Side-chain substitutions in a minibinder against an anti-sigma factor antagonist

The target was an anti-sigma factor antagonist from Bacteroidota, possibly a single domain of the protein. Its binding site was mostly helical, with hydrophobic side chains alongside arginine, lysine and glutamine.

Target sequence: MGFSVKKEIFEKYTALTIGGSLDSSTAPQFGEEVKQVVTQNPQALVLYVEELSFMSSAGLRMLIFAKQKLGTTASLILVRPQEQLLETLRMTGLIFSVNIVDQYPE

Starting minibinder, 72 residues: MRSIDELIEELEPADREFFRRRLAGRREEFAIPARFAIELLLEPGLSEEERRDIRAFAEEAFERLEEEARRR

Predicted structure:
Amino acid sequence: MGFSVKKEIFEKYTALTIGGSLDSSTAPQFGEEVKQVVTQNPQALVLYVEELSFMSSAGLRMLIFAKQKLGTTASLILVRPQEQLLETLRMTGLIFSVNIVDQYPE
Amino acid sequence: MRSIDELIEELEPADREFFRRRLAGRREEFAIPARFAIELLLEPGLSEEERRDIRAFAEEAFERLEEEARRR
Repeated sequence: MGFSVKKEIFEKYTALTIGGSLDSSTAPQFGEEVKQVVTQNPQALVLYVEELSFMSSAGLRMLIFAKQKLGTTASLILVRPQEQLLETLRMTGLIFSVNIVDQYPE
Repeated sequence: MRSIDELIEELEPADREFFRRRLAGRREEFAIPARFAIELLLEPGLSEEERRDIRAFAEEAFERLEEEARRR
């Protein structure tokens, strides 16, 4: 059940592939990756979350941070969130802050 | 369960004023993002930047909900 994050930098976007659980003990690692990405001013931050089974309030705060630091000129994209995560995004209102897709690049 | 109005009164003054202004007239469609944001703001240890980020999230959600309401 280990948390994992893998970063890949592409010409126009940066991808983070995230697996396991994003909770208070693992959110700091995710937050550091997000901070590094936003300083590079990508057109998009893409989160591959198919293997992400849980996200706590600490993890959700990191999504808020990412969105606000990307601003209005860059996209925060989630690829293939599991049903529980999707429900959480709806029940918090974070669904309005992210773009959800089945595949990226589309 | 405590109401959104009760939770708002526990917020720091700047956060409290933000939600009072945006929820004036009591918009039921705002309740979900508002409650989530308020609950986050009540957590201890937030920096001022983190508080601003949470308020900005709420503002964006409210704006999107207002836009949807106008299209109906």

All structures and binding outcomes here were computed, and none was measured. A script made each mutant from the best design so far, which I call the parent sequence.

1. R64->E reversed a charge in binder helix 4, where the arginine lay against target F96 and hydrogen-bonded to its backbone. In a word, the prediction was neutral, and the parent sequence stayed. Glutamate still touched F96, but the hydrogen bond went, as did a salt bridge from binder E60 to target K67, suggesting that neither was essential.

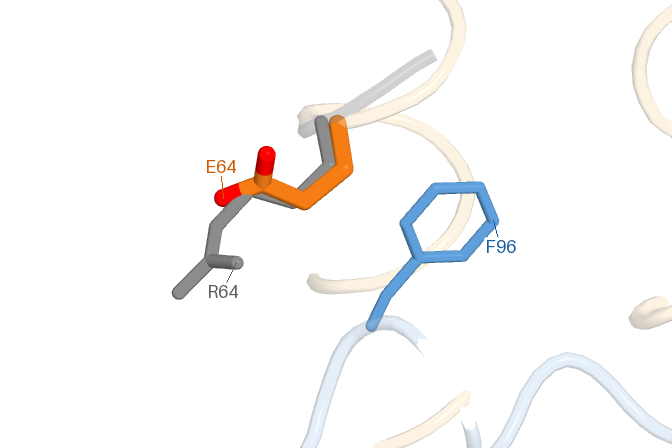
R64->E beside target F96, with the old side chain gray, the new one orange and the target in blue. These views use one predicted model apiece and draw its polar contacts as dashes; only those that persist from model to model count as bonds in the text.

2. E43->D shortened a binder loop residue that formed a salt bridge with target R61. Once it was introduced, the predicted interaction persisted much as before, and E43 was retained. Aspartate made the same bridge, so either acid seemed long enough.

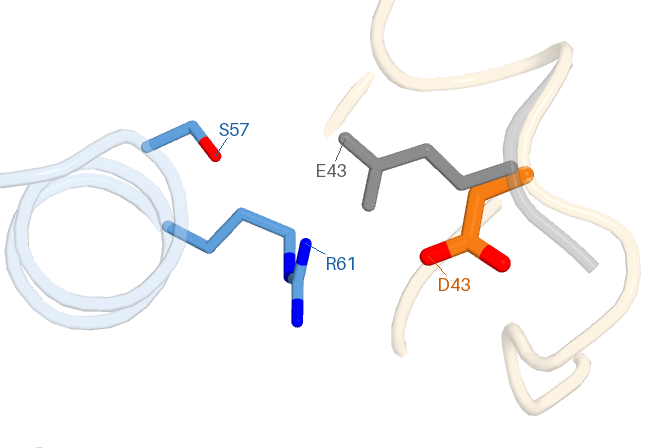
E43->D with target S57 and R61.

3. R64->L put a purely hydrophobic side chain in place of the arginine on target F96. With this substitution, the binder ended up with weaker predicted binding. Leucine touched F96 but gave up the same hydrogen bond and salt bridge as the glutamate mutant, so those losses did not explain the difference. Perhaps the position preferred a charged, water-friendly tip.

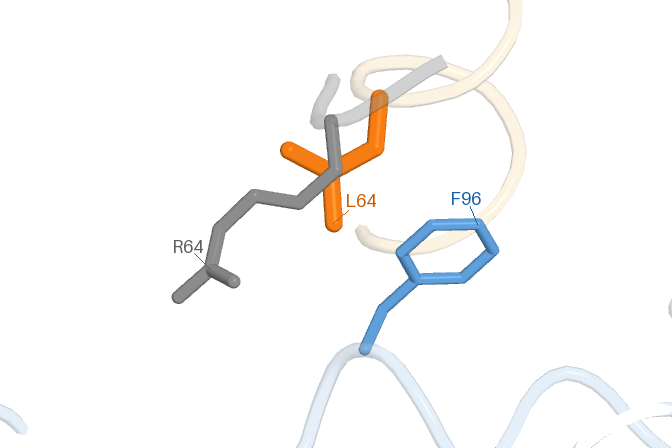
R64->L with target F96.

4. F36->I replaced a ring in binder helix 3 that nestled among target L60, T92 and L94. Swapped into the parent sequence, it severely impaired predicted binding. The binder could no longer be placed reliably on the target, leaving no contacts to interpret. I suspected that a shorter, branched side chain could not fill the ring's space.

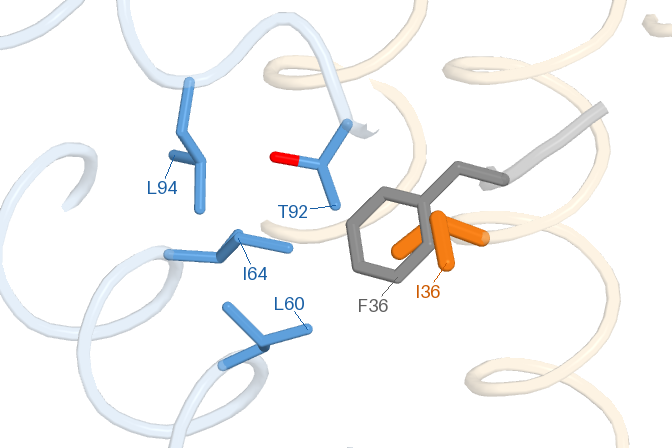
F36->I with target L60, I64, T92 and L94.

5. F57->M exchanged a ring in binder helix 4, resting on target I64, G93 and L94, for a flexible chain. The model said this greatly weakened the interface. Methionine kept I64 and L94 but missed G93. Binder F36 gained target I64, while binder I32 left target T92 and binder D53 lost its salt bridge to target K69. A flat ring probably lay better over the glycine backbone.

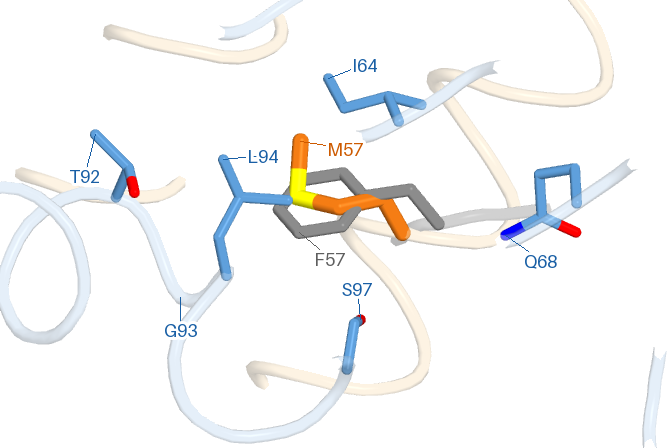
F57->M with target I64, G93 and L94.

6. I32->P altered a residue in binder helix 3 that touched target M91 and T92. My one-word summary of the prediction was better, and this mutant became the parent sequence. Proline kept only M91, but binder P33, F36 and E68 picked up target T92, I64 and F96, respectively. Binder A56 eased off target Q68, and the bridge from binder E60 to target K67 opened. Such scattered changes suggested that the binder had settled differently on the site.

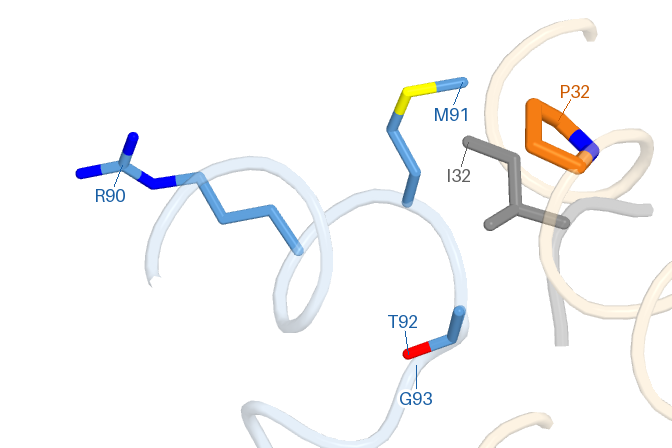
I32->P with target R90, M91, T92 and G93.

7. F36->L removed the binder ring that now contacted target L60, I64, T92 and L94. Once leucine was in, the modelled interaction weakened sharply. It reached T92 and L94 alone, and binder P33 and E68 lost their newly gained contacts. As with isoleucine, hydrophobicity without the ring's size and shape seemed insufficient.

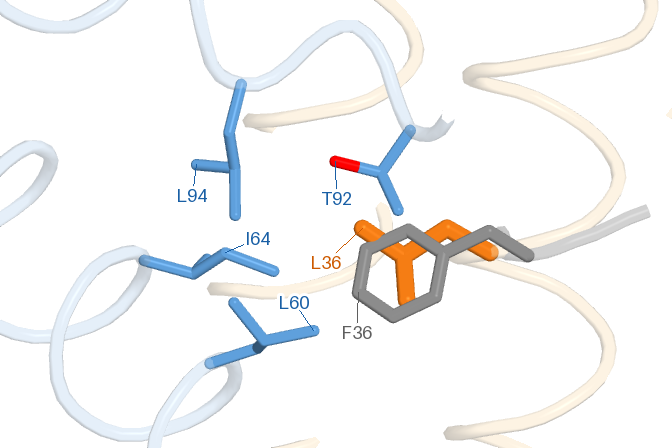
F36->L with target L60, I64, T92 and L94.

8. P32->W put a bulky aromatic where the binder's proline met target M91. This mutant was predicted to bind about as well as before, so proline stayed. Tryptophan also lay on M91, while binder L40 came away from target R61. Since such different residues did equally well, the earlier gain may have owed more to removing isoleucine than to adding proline.

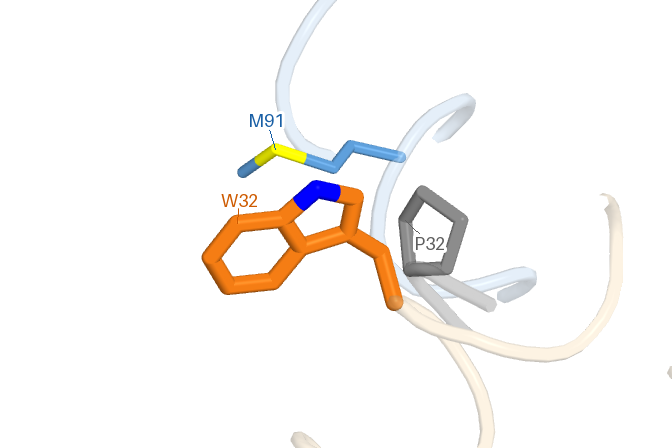
P32->W with target M91.

9. R64->K conserved the charge of a binder residue that, in this parent sequence, simply leaned on target F96. The swap did not appreciably alter computed binding and was not kept. Lysine held F96, although binder P33 and L40 slipped off target T92 and R61, respectively. This fitted the idea that a long side chain of either charge would serve.

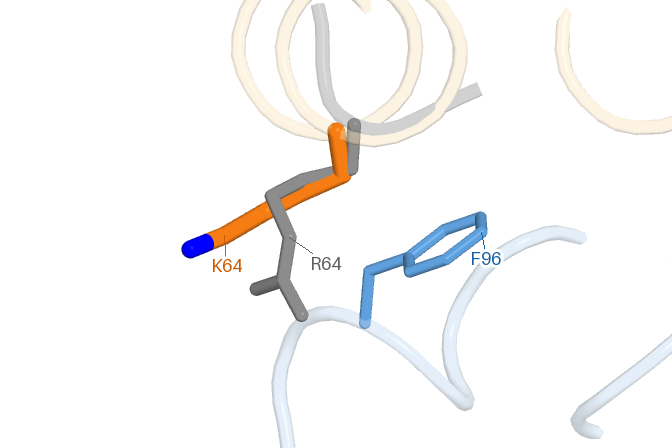
R64->K with target F96.

10. E68->D shortened an acid in binder helix 4 that rested against target F96. The model left the interface about as strong as before, and the parent sequence stood. Aspartate only grazed the ring, implying that the glutamate contact had been worth little.

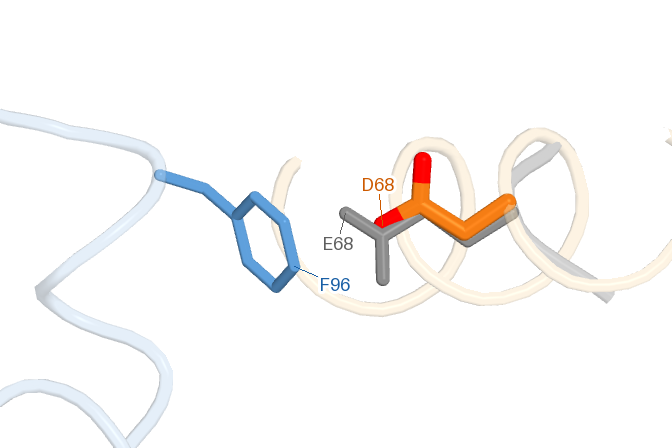
E68->D with target F96.

11. P33->N placed an amide in binder helix 3, where proline covered target M91, T92 and G93. In a word, predicted binding was worse. Asparagine traded that packing for a hydrogen bond to the T92 backbone. The bond, which must compete with water, probably did not repay the loss of a rigid nonpolar contact.

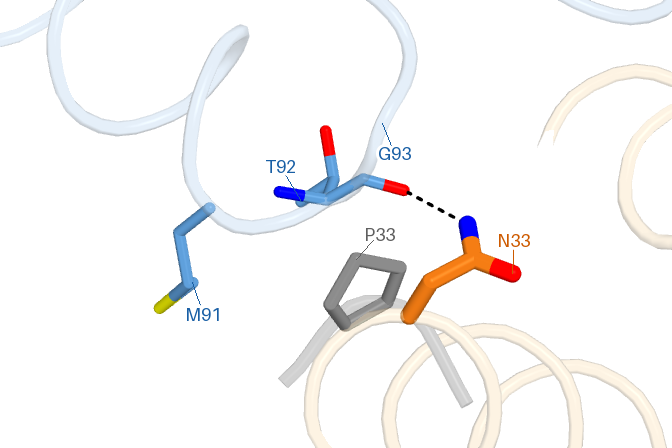
P33->N with target M91, T92 and G93.

12. A56->G removed a methyl group in binder helix 4 that only brushed target Q68. With it gone, the predicted interaction was essentially unaltered, and alanine was retained. Glycine was just as marginal a neighbor to Q68, so there had apparently been little to lose.

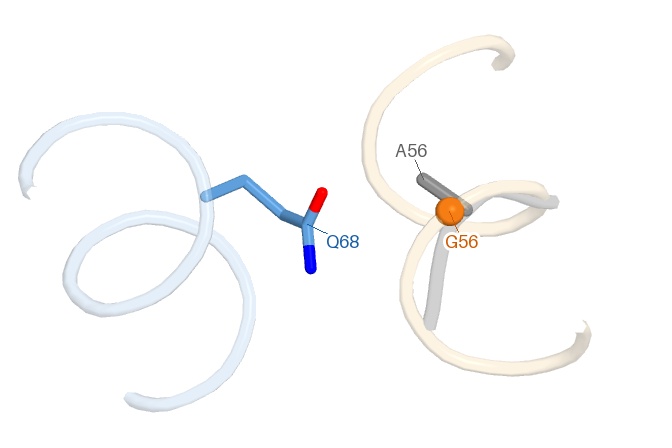
A56->G with target Q68.

13. F57->M came up again, now alongside binder P32, with the ring still on target I64, G93 and L94. The binder ended up binding worse in the prediction, though the drop was smaller than before. Methionine again missed G93, binder D53 lost its bridge to target K69, and binder P33 left target T92. The preference for a ring seemed to hold in both backgrounds.

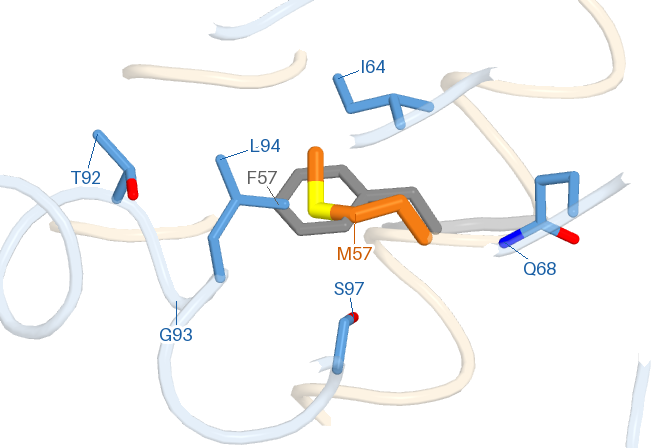
F57->M with target I64, G93 and L94.

14. E49->Q neutralized an acid in binder helix 4 that paired with target K69. Placed in the parent sequence, it made no real difference to predicted binding and was not carried forward. Glutamine found no lasting partner on the target, and binder P33 lost target T92. The salt bridge probably contributed little, as is common for ion pairs open to water.

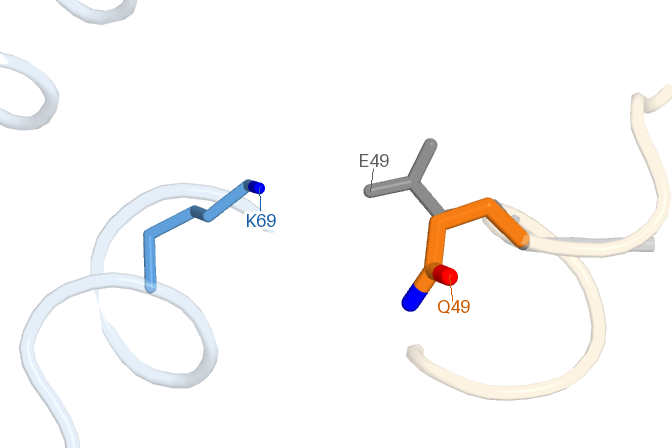
E49->Q with target K69.

15. F57->L set a branched aliphatic side chain where the binder's ring met target I64, G93 and L94. According to the model, the interface became far weaker. Like methionine, leucine kept I64 and L94 without reaching G93, and binder D53 and P33 again lost target K69 and T92. Binder A61 did move onto G93, but that apparently could not replace the ring.

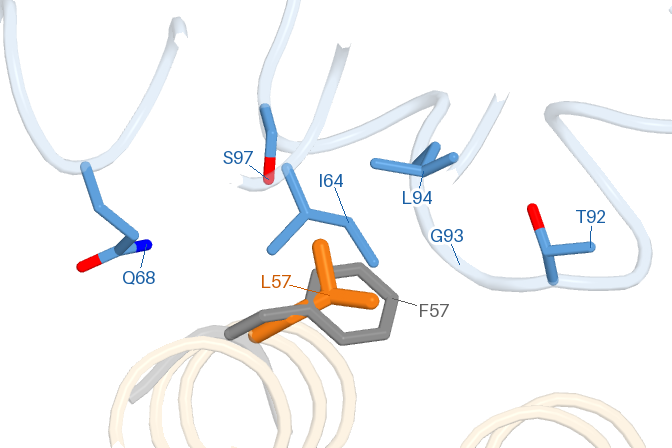
F57->L with target I64, G93 and L94.

16. E68->L replaced the binder acid lying against target F96 with a hydrophobic residue. Summed up in a word, the prediction was better, and this mutant became the parent sequence. Leucine kept the F96 contact, while binder P33 and L40 drew away from target T92 and R61. A nonpolar side chain likely suited the phenyl ring better than either acid had.

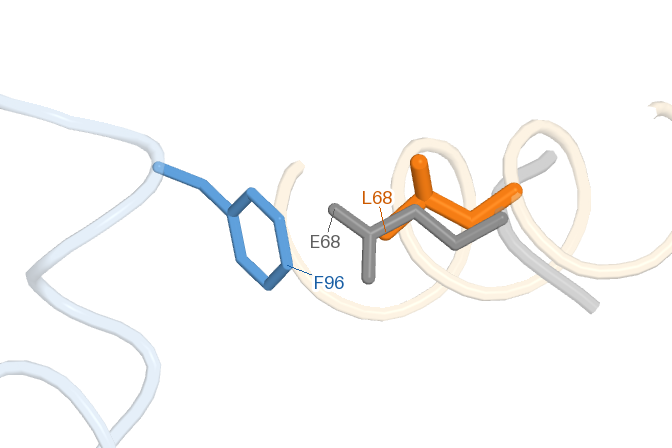
E68->L with target F96.

17. F36->Y added a hydroxyl to the binder ring seated among target L60, I64, T92 and L94. Once it was introduced, the predicted interaction weakened greatly. Tyrosine retained only T92, and new contacts from binder E60 and A61 to target K67 and F96 did not compensate. The hydroxyl was presumably too bulky or too polar for this patch, so aromaticity alone was not enough.

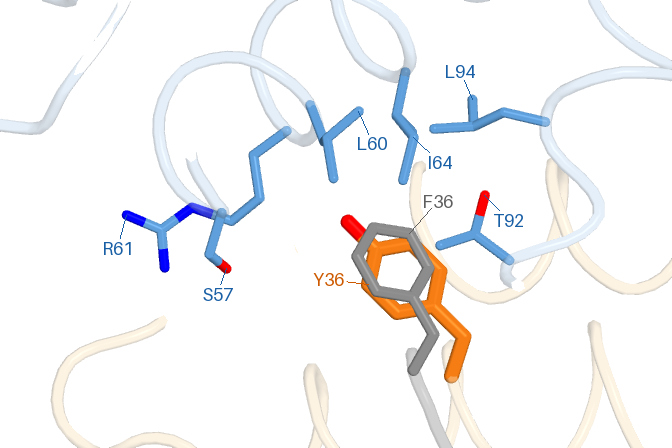
F36->Y with target L60, I64, T92 and L94.

The best design overall was I32->P + E68->L, which had a confidently modelled interface and was predicted to bind far better than the starting minibinder.

Final sequence: MRSIDELIEELEPADREFFRRRLAGRREEFAPPARFAIELLLEPGLSEEERRDIRAFAEEAFERLEELARRR

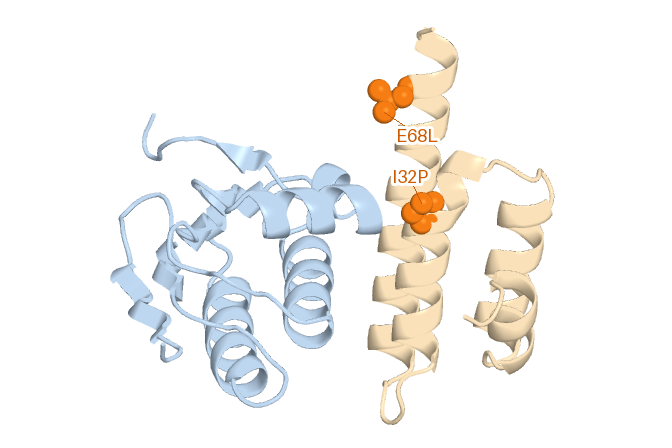
The final complex, with the target pale blue, the binder pale orange and the side chains that differ from the start as orange spheres.

Against this target, the predictions favored a hydrophobic interface carried by binder F36, on target L60, I64, T92 and L94, and binder F57, on target I64, G93 and L94. Beside target M91 and T92, they preferred proline or tryptophan to isoleucine at binder position 32, and proline to asparagine at 33. Around target F96, which binder L65 also touched, they favored leucine at binder position 68 but a charged side chain at 64, so added hydrophobicity did not help everywhere.

The polar contacts looked more forgiving: binder position 43 accepted either acid opposite target R61, and position 49 could give up its bridge to target K69. In the final design, binder E50, D53 and I54 lay against target F65, but none was varied. The substitutions to avoid above all were those at the binder's phenylalanines 36 and 57, where every replacement tried, even tyrosine at 36, reduced predicted binding.